Side-chain replacements in a nanobody designed against a head-to-tail stopper

The target was the head-to-tail stopper from unclassified Caudoviricetes, possibly a single domain of it: MKVSDVPVPAHRLMLGDVGRTVISETYRDKNKTTKPTTWRKRDGTVGRKRLYTIDSIYVHSNGNILINSGIYLRRDTDVFFVLEMDDGDDADY

The starting nanobody, numbered sequentially along its chain, was: EVQLVESGGGLVQTGDSLRLSCAASGSTSNIYDMAWFRQAPGKQRELVARVLGRKLKKYADFAKVRFTISRDTAKQTVYLQMSSLRPEDTAVYYCAVKSDDTPYWGQGTQVTVSS

Here is the predicted structure of the unmutated complex.
């Protein structure tokens, strides 16, 4: 799985990002719709990051971001985009 | 805890189009990865197409031009649009999904393409 090198802060997500698969930290996953990821940044940092697909984006008045009516991000949370599925990254079905 | 039901297979002629559907039910809230595979008699099962989310797609070389995978998240349904069908496309087509890294498979639907 290839992931974007440069993240986008959550408050800069755009309508065109709906439907994309992303990795970010979340401070709350109300509906338990994200999965933990073993993806590591190039610097070897292991994050407590979650994998999910963006279906909707709502911006709270405090600037925090609500994804899919249940995934809560801080406004400056780094969002990384999944860019490709590599042949070697496919889990066996 | 995910059940998959394929539909849309059948007997068609060379050059025809066919749309396969796969409806997922049960614990579907954490499905992020959906795929179509096929298996012809005497051959190993092979990937046809895979979609992560709705926009990130991967196709086998034989499918890149002629087949399109798509996903309707509201219906929890994945589709395979097949066009310009050829006799070598004859196979059982299987829907597969991952939920929490666990793969689930449909029963398969037969596609037969006659000359």
């Amino acid at each position: 799985m290839k992931v974007s090198d440069v993240p986008v802060p959550a408050h800069r997500l755009m309508l065109g990002d709906v439907g994309r698969t992303v990795i970010s930290e979340t401070y709350r996953d109300k509906n338990k719709t994200t999965k933990p990821t073993t993806w590591r940044k190039r610097d070897g940092t292991v994050g407590r990051k979650r994998l999910y697909t963006i279906d909707s984006i709502y911006v709270h008045s405090n600037g925090n971001i609500l994804i899919n009516s249940g995934i809560y991000l801080r406004r400056d949370t780094d969002v990384f985009f999944v860019l490709e599925m590599d042949d070697g990254d496919d889990a066996d079905y | 805890e995910v059940q998959l039901v394929e539909s849309g297979g059948g007997l068609v002629q060379t050059g025809d189009s066919l749309r396969l559907s796969c409806a997922a039910s049960g614990s579907t809230s954490n499905i992020y990865d959906m795929a179509w595979f096929r298996q012809a008699p005497g051959k190993q099962r092979e990937l046809v197409a895979r979609v992560l989310g709705r926009k990130l797609k991967k196709y086998a070389d034989f499918a890149k031009v002629r087949f399109t995978i798509s996903r309707d998240t509201a219906k929890q349904t994945v589709y395979l649009q097949m066009s310009s069908l050829r006799p070598e496309d004859t196979a059982v087509y299987y829907c597969a999904v991952k939920s929490d890294d666990t793969p689930y498979w449909g029963q398969g639907t037969q596609v037969t393409v006659s000359s």

All structures and effects described here were computed, and none was confirmed by experiment.

The first variant combined S29G in CDR1 with L56I and K58R in CDR2. Binder S29 had grazed target T33, L56 had rested on target V82 through M85, and K58 had touched target M85 and formed salt bridges with D87 and D90. The combination was predicted to weaken binding, so the starting design remained the parent. No reliable pose emerged, and the loss could not be assigned to any one replacement.

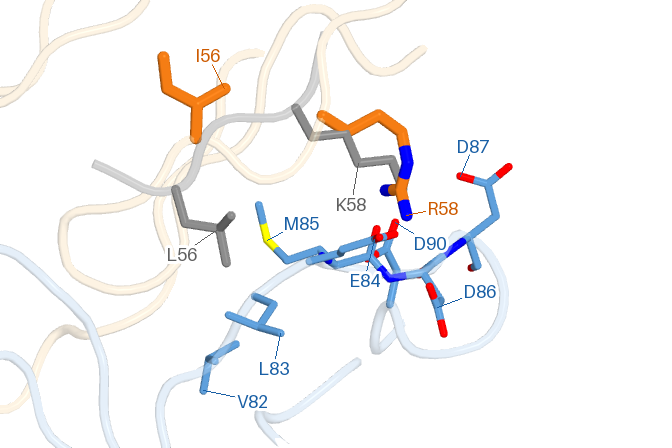
K58R and L56I overlaid on the parent's pose near target V82 through D87 and D90, with old side chains gray, new ones orange and target residues blue. The close-ups each come from a single predicted structure, whose polar contacts are dashed; the discussion ignores those that don't recur across predictions.

The next variant carried N30D, R50S and K58L. Binder N30 had only brushed target T33 through K35. Binder R50 had lain against target M85 and Y93 and paired with D90, while K58 had paired with target D87 and D90. These replacements were expected to hurt and were dropped. The complex could not be modelled with confidence, but removing positive charge beside an acidic stretch of the target was a plausible cause.

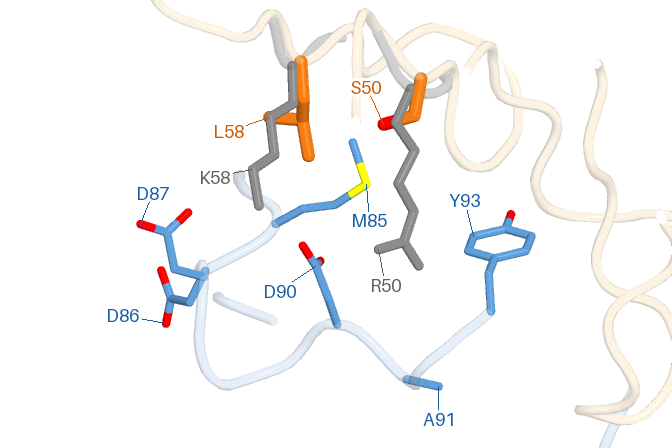
K58L and R50S overlaid on the parent's pose near target M85, D87, D90 and Y93.

G53R was tested alone, at a CDR2 glycine in faint contact with target T21 and T53. The result was a predicted loss, and the parent was kept. The variant had no dependable pose. Arginine may have been too large for the site, or the loop may have needed a backbone conformation that glycine adopts more easily.

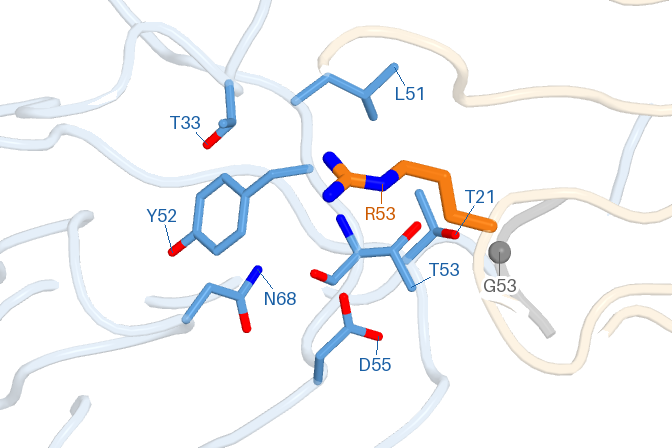
G53R overlaid on the parent's pose near target T21, Y52 and T53.

S29Y, D33E and K55R were introduced together. Binder S29 had scarcely reached target T33, D33 had contacted and hydrogen-bonded to target Y93, and K55 had lain on target G19 with a hydrogen bond to the V18 backbone. This variant was predicted to strengthen binding greatly and became the parent. Y29 packed on target G70 and I71, hydrogen-bonded to target R50 and used its backbone to bond to N68. E33 retained the hold on target Y93, and R55 bonded to the target backbone at G16 and V18, although close to the like charge of R20.

The pose also shifted. Binder Y32 gained a backbone hydrogen bond to target T53, binder R50 exchanged its salt bridge with target D90 for a bond to the D86 backbone, and binder R54 lost its pairing with target D55. The broader CDR1 contact may have contributed, but no replacement was isolated.

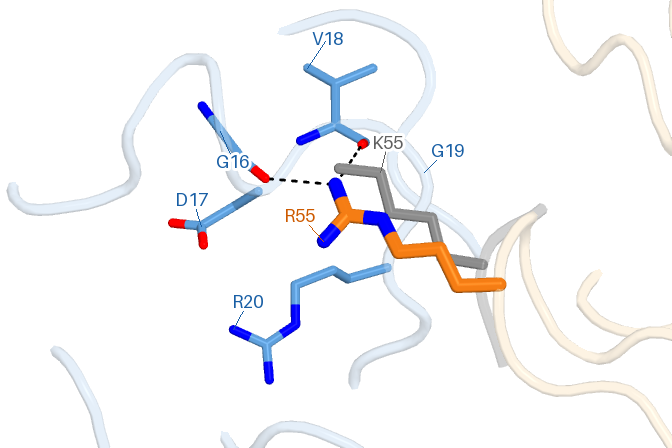
K55R beside target G16 through R20.

Y32S, E33D and L52K followed. Binder Y32 had packed on target L51 and Y52, E33 had bonded to target Y93, and L52 had sat among target M1, T21, V82 and M85. A large loss was predicted, and the variant was set aside. S32 made no stable contact, the shorter D33 hardly reached target Y93, and K52 still touched target M85 but approached the like-charged K35. Losing aromatic packing and placing a charge on a largely nonpolar patch could both have been costly.

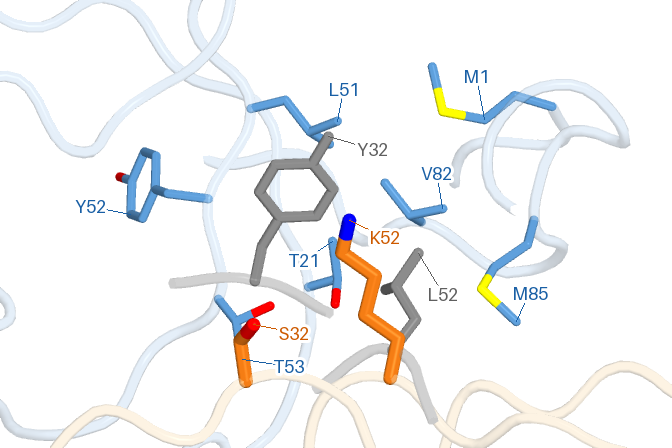
L52K and Y32S near target M1, T21, L51, Y52, V82 and M85.

R50L was paired with D100N in CDR3. Binder R50 had lain along target M85 and bonded to the D86 backbone, whereas D100 had only skimmed target R50. The pair was expected to hurt badly and was not kept. No trustworthy pose was obtained. Leucine cannot donate arginine's side-chain hydrogen bond, which offered one explanation, although D100N also removed a charge.

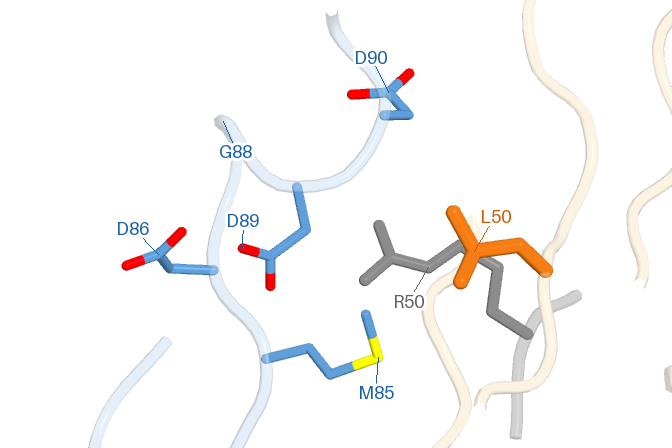
R50L near target M85, D86 and D90.

L52M changed only the CDR2 leucine that packed on target M1, T21, V82 and M85. It was predicted to strengthen binding and was carried forward. M52 touched the same residues, and neighboring binder G53 gained a backbone hydrogen bond to target T53. Binder F37 left target D90, while R55 and R71 lost bonds to target V18 and T53, respectively. The contacts did not clearly explain the gain, though flexible methionine may have fitted the patch better than branched leucine.

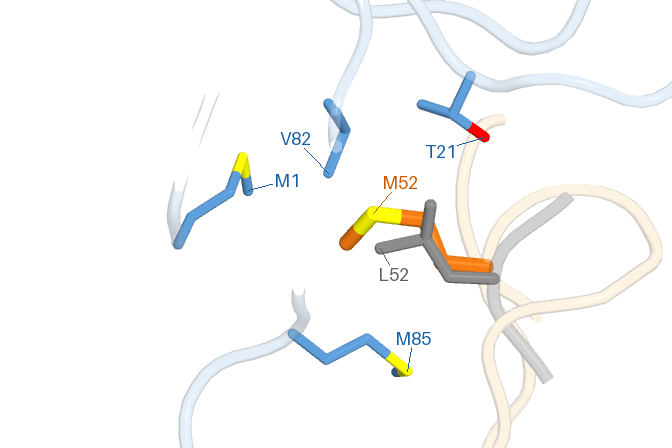
L52M among target M1, T21, V82 and M85.

The next variant joined R55P to P103R. Binder R55 had rested against the similarly charged target R20, and P103, in CDR3, had packed on target Y93. The outcome was a predicted gain, and this variant became the parent. P55 had no persistent target contact, while R103 stayed on target Y93 and added a hydrogen bond to the D92 backbone. Binder R54 and R71 gained bonds to the target G16 backbone and T53, respectively, although Y32 and G53 lost theirs to target T53 and M52 left target V82. The new arginine near the target's acidic tail may have helped, as may relief of repulsion at R20, but the two were not separated.

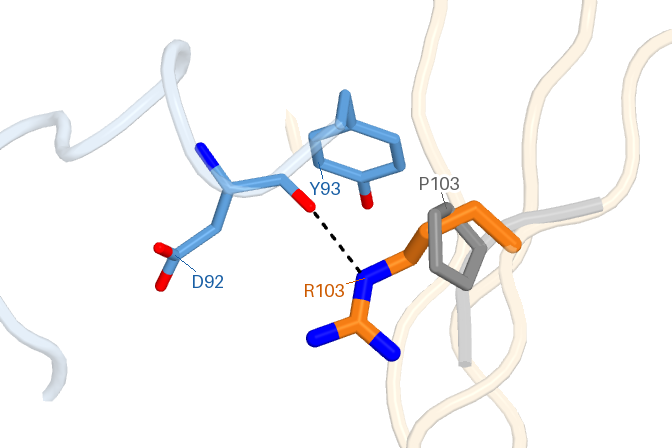
P103R beside target D92 and Y93.

L56Y replaced the leucine lying on target V82, L83 and M85. It was predicted to weaken binding sharply, and the parent stood. Y56 packed on target L83 and E84 and bonded to their backbones, but no longer touched V82 or M85. Elsewhere, binder E33 and A35 lost contact with target Y93. The larger ring probably disturbed the fit across the interface, at a cost that its new hydrogen bonds did not repay.

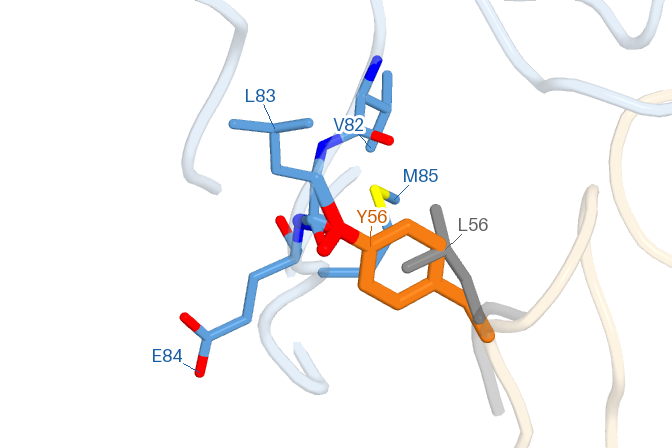
L56Y beside target V82 through M85.

G53L altered the binder glycine whose backbone now hydrogen-bonded to target T21. This replacement was expected to hurt severely and was discarded. Its pose was uncertain. Since a nonpolar side chain had now been disfavored as well as a charged one, limited room or backbone geometry seemed a likelier reason than charge.

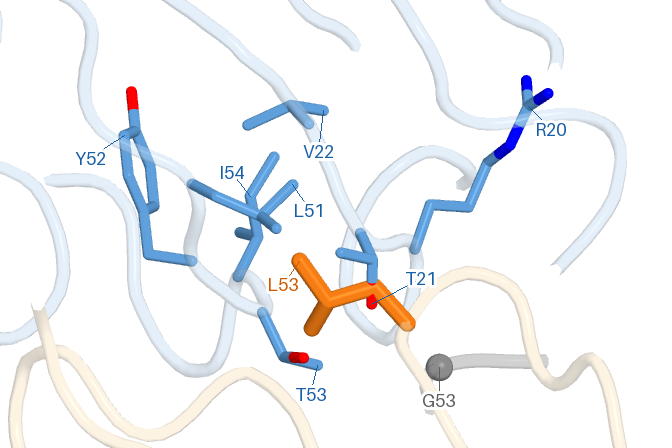
G53L overlaid on the parent's pose near target T21, Y52 and T53.

R50N and R103K were then combined. Binder R50 had contacted target M85 and the D86 backbone, and R103 had contacted target Y93 and the D92 backbone. The variant gave a large predicted loss and was not adopted. K103 preserved the arginine's contacts, whereas N50 stayed on target M85 without the bond to D86. This pointed toward the shorter, neutral residue at position 50, without excluding an effect of the lysine.

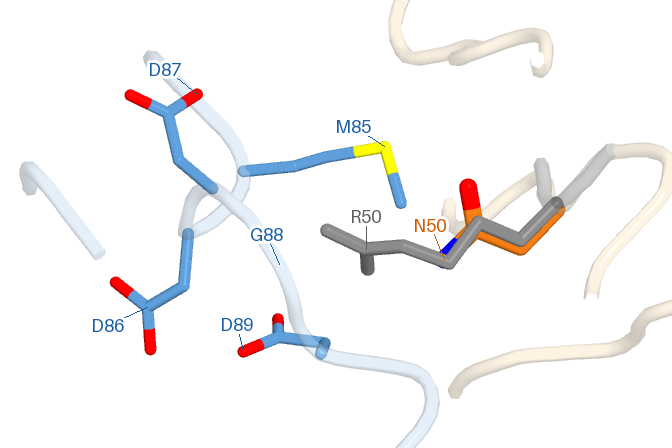
R50N near target M85 through D89.

R50T changed that same binder arginine alone, at its contact with target M85 and D86. Binding was predicted to weaken greatly, leaving the parent in place. T50 made only marginal contact with target M85 and Y93. Binder M52 also lost target T21, and K58 lost its salt bridge with target D87. Arginine's length and charge therefore appeared to support the surrounding CDR2 contacts as well as its own.

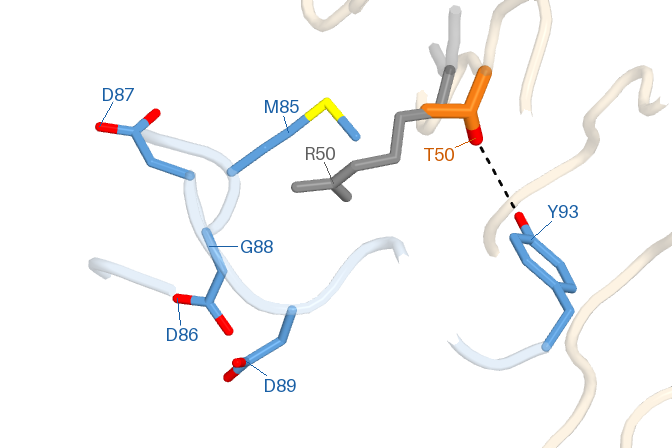
R50T near target M85 through D89 and Y93.

Another variant carried R54N and P55R. Binder R54 had hydrogen-bonded to the target backbone at G16 and V18 and made a backbone-to-backbone bond with G19, while P55 had no lasting contact. Predicted binding was essentially unchanged, and the parent was retained. N54 kept the bond to target G19, and R55 took over those to G16 and V18, again close to R20. An arginine at either position seemed able to serve this loop, and small contact gains and losses elsewhere apparently balanced out.

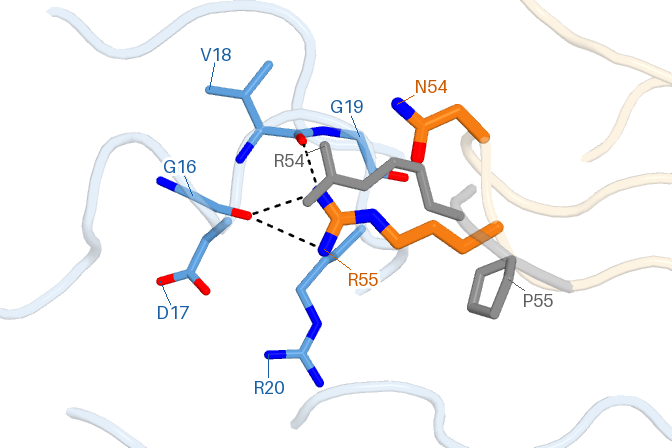
R54N and P55R beside target G16 through R20.

R50Y was tested with R54K. Binder R50 had engaged target M85 and D86, and R54 the target backbone at G16, V18 and G19. The prediction was a large loss, so neither replacement was kept. Y50 packed on target M85 and D90 and bonded to D90 instead of D86, while K54 retained target V18 and G19 but not G16. Binder A96 and W105 both lost target Y93. A neutral ring was probably a poor substitute for arginine in this acidic region, though R54K may have shared the cost.

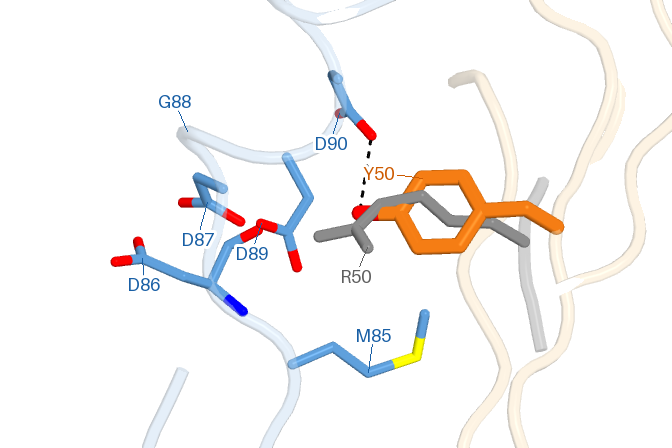
R50Y near target M85 through D90.

Y32D and G53Y replaced the binder tyrosine on target L51 and Y52 and the glycine bonded to target T21. Together they were expected to hurt greatly, and the parent was unchanged. No convincing pose was found. Aspartate would offer little to the nonpolar contact, and tyrosine would probably crowd position 53, so either could have been responsible.

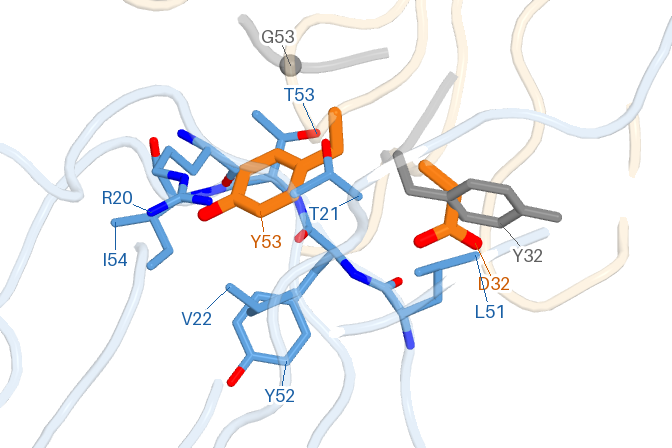
Y32D and G53Y overlaid on the parent's pose near target T21, L51, Y52 and T53.

A further variant contained Y32L, A96S and R103L. Binder Y32 had packed on target L51 and Y52, A96 and R103 had both touched target Y93, and R103 had also bonded to the D92 backbone. The set was predicted to weaken binding substantially and was dropped. Without a reliable pose, the cause remained open, since the replacements removed an aromatic ring and altered the surroundings of target Y93 at once.

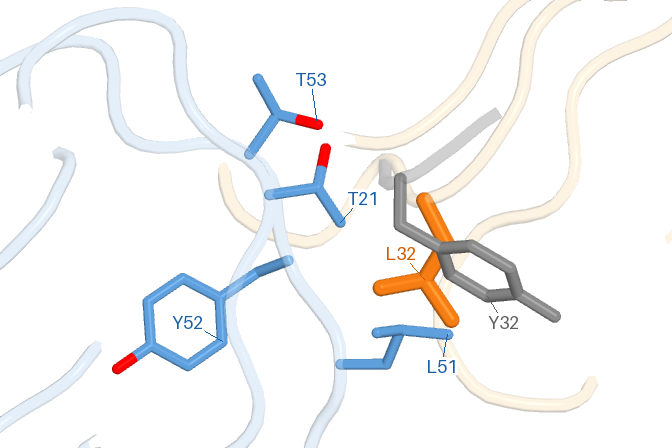
Y32L overlaid on the parent's pose near target T21, L51, Y52 and T53.

I31T accompanied G53V. The backbone of binder I31 had hydrogen-bonded to that of target T53, and the backbone of G53 to target T21. A large predicted loss followed, and the parent was kept. The pose was again unresolved. Threonine could in principle preserve a backbone bond, so the branched valine at position 53 was the likelier, though unproven, cause.

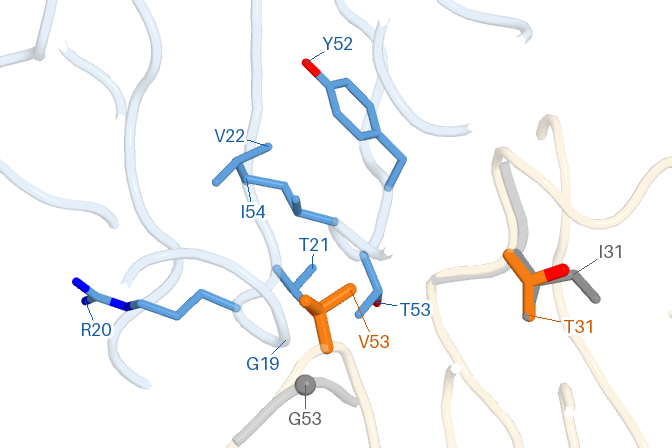
G53V and I31T overlaid on the parent's pose near target T21, Y52 and T53.

R50D was combined with V97G in CDR3. Binder R50 had held target M85 and the D86 backbone, while V97 had lightly touched target Y93. The variant was expected to hurt considerably and was not pursued. It yielded no dependable complex. Aspartate would probably be repelled by the target's nearby aspartates, and glycine might also have loosened the base of CDR3.

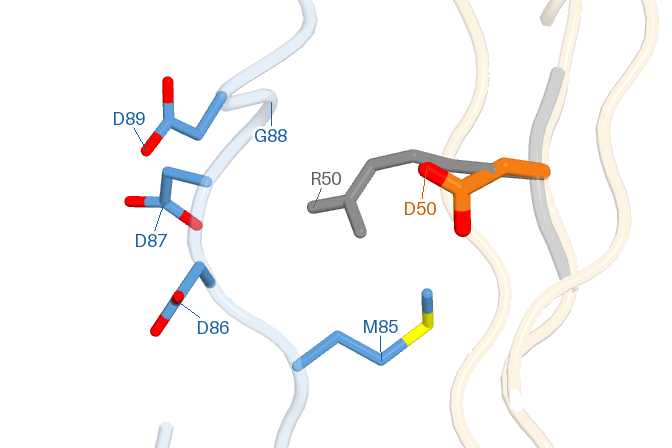
R50D overlaid on the parent's pose near target M85 through D89.

E33W, G53T and D100W were made together. Binder E33 had bonded to target Y93, G53 to target T21, and D100 had formed a salt bridge with target R50. Binding was predicted to weaken markedly, and the parent remained. No pose could be assigned with confidence. Bulky rings in place of acidic contacts and a side chain at position 53 were all plausible contributors.

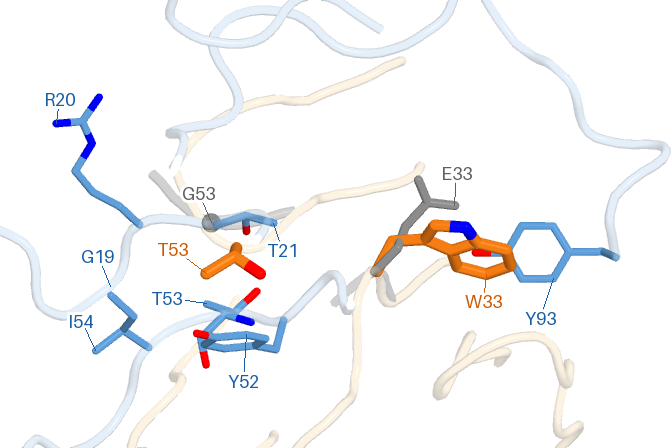
G53T and E33W overlaid on the parent's pose near target T21, T53 and Y93.

The best design overall carried S29Y, D33E, L52M, K55P (by way of arginine) and P103R. It had a confidently modelled interface and was predicted to bind far more strongly than the starting nanobody.

Its sequence was: EVQLVESGGGLVQTGDSLRLSCAASGSTYNIYEMAWFRQAPGKQRELVARVMGRPLKKYADFAKVRFTISRDTAKQTVYLQMSSLRPEDTAVYYCAVKSDDTRYWGQGTQVTVSS

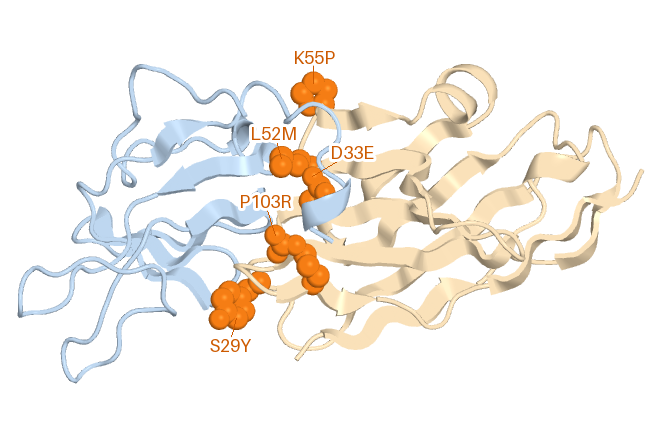
The final complex, with the target pale blue, the binder pale orange and side chains that differ from the start shown as orange spheres.

The predictions favored a binder that surrounded target Y93, here with E33, A35, F37, A96, K98, R103 and W105, and offered long, basic side chains to the target's acidic tail. Binder R50 reached the target D86 backbone, K58 paired with D87, and K98 and R103 engaged D92. Beside them, the largely nonpolar patch around target T21, V82 and M85 suited methionine at binder position 52 and leucine at 56. In CDR1, the favored design placed tyrosines at 29 and 32 against target G70 and I71 and target L51 and Y52, respectively, although neither was tested alone. The backbone of target G16 through G19 accepted an arginine from either binder position 54 or 55.

The predictions most consistently disfavored replacing binder G53 or R50. Every variant that did so gave a predicted loss, including the single replacements G53R, G53L and R50T. Tyrosine at binder position 56 was also disfavored despite its added hydrogen bonds. On less direct evidence, so were lysine at 52, loss of the ring at 32 and replacements that weakened the hold on target Y93.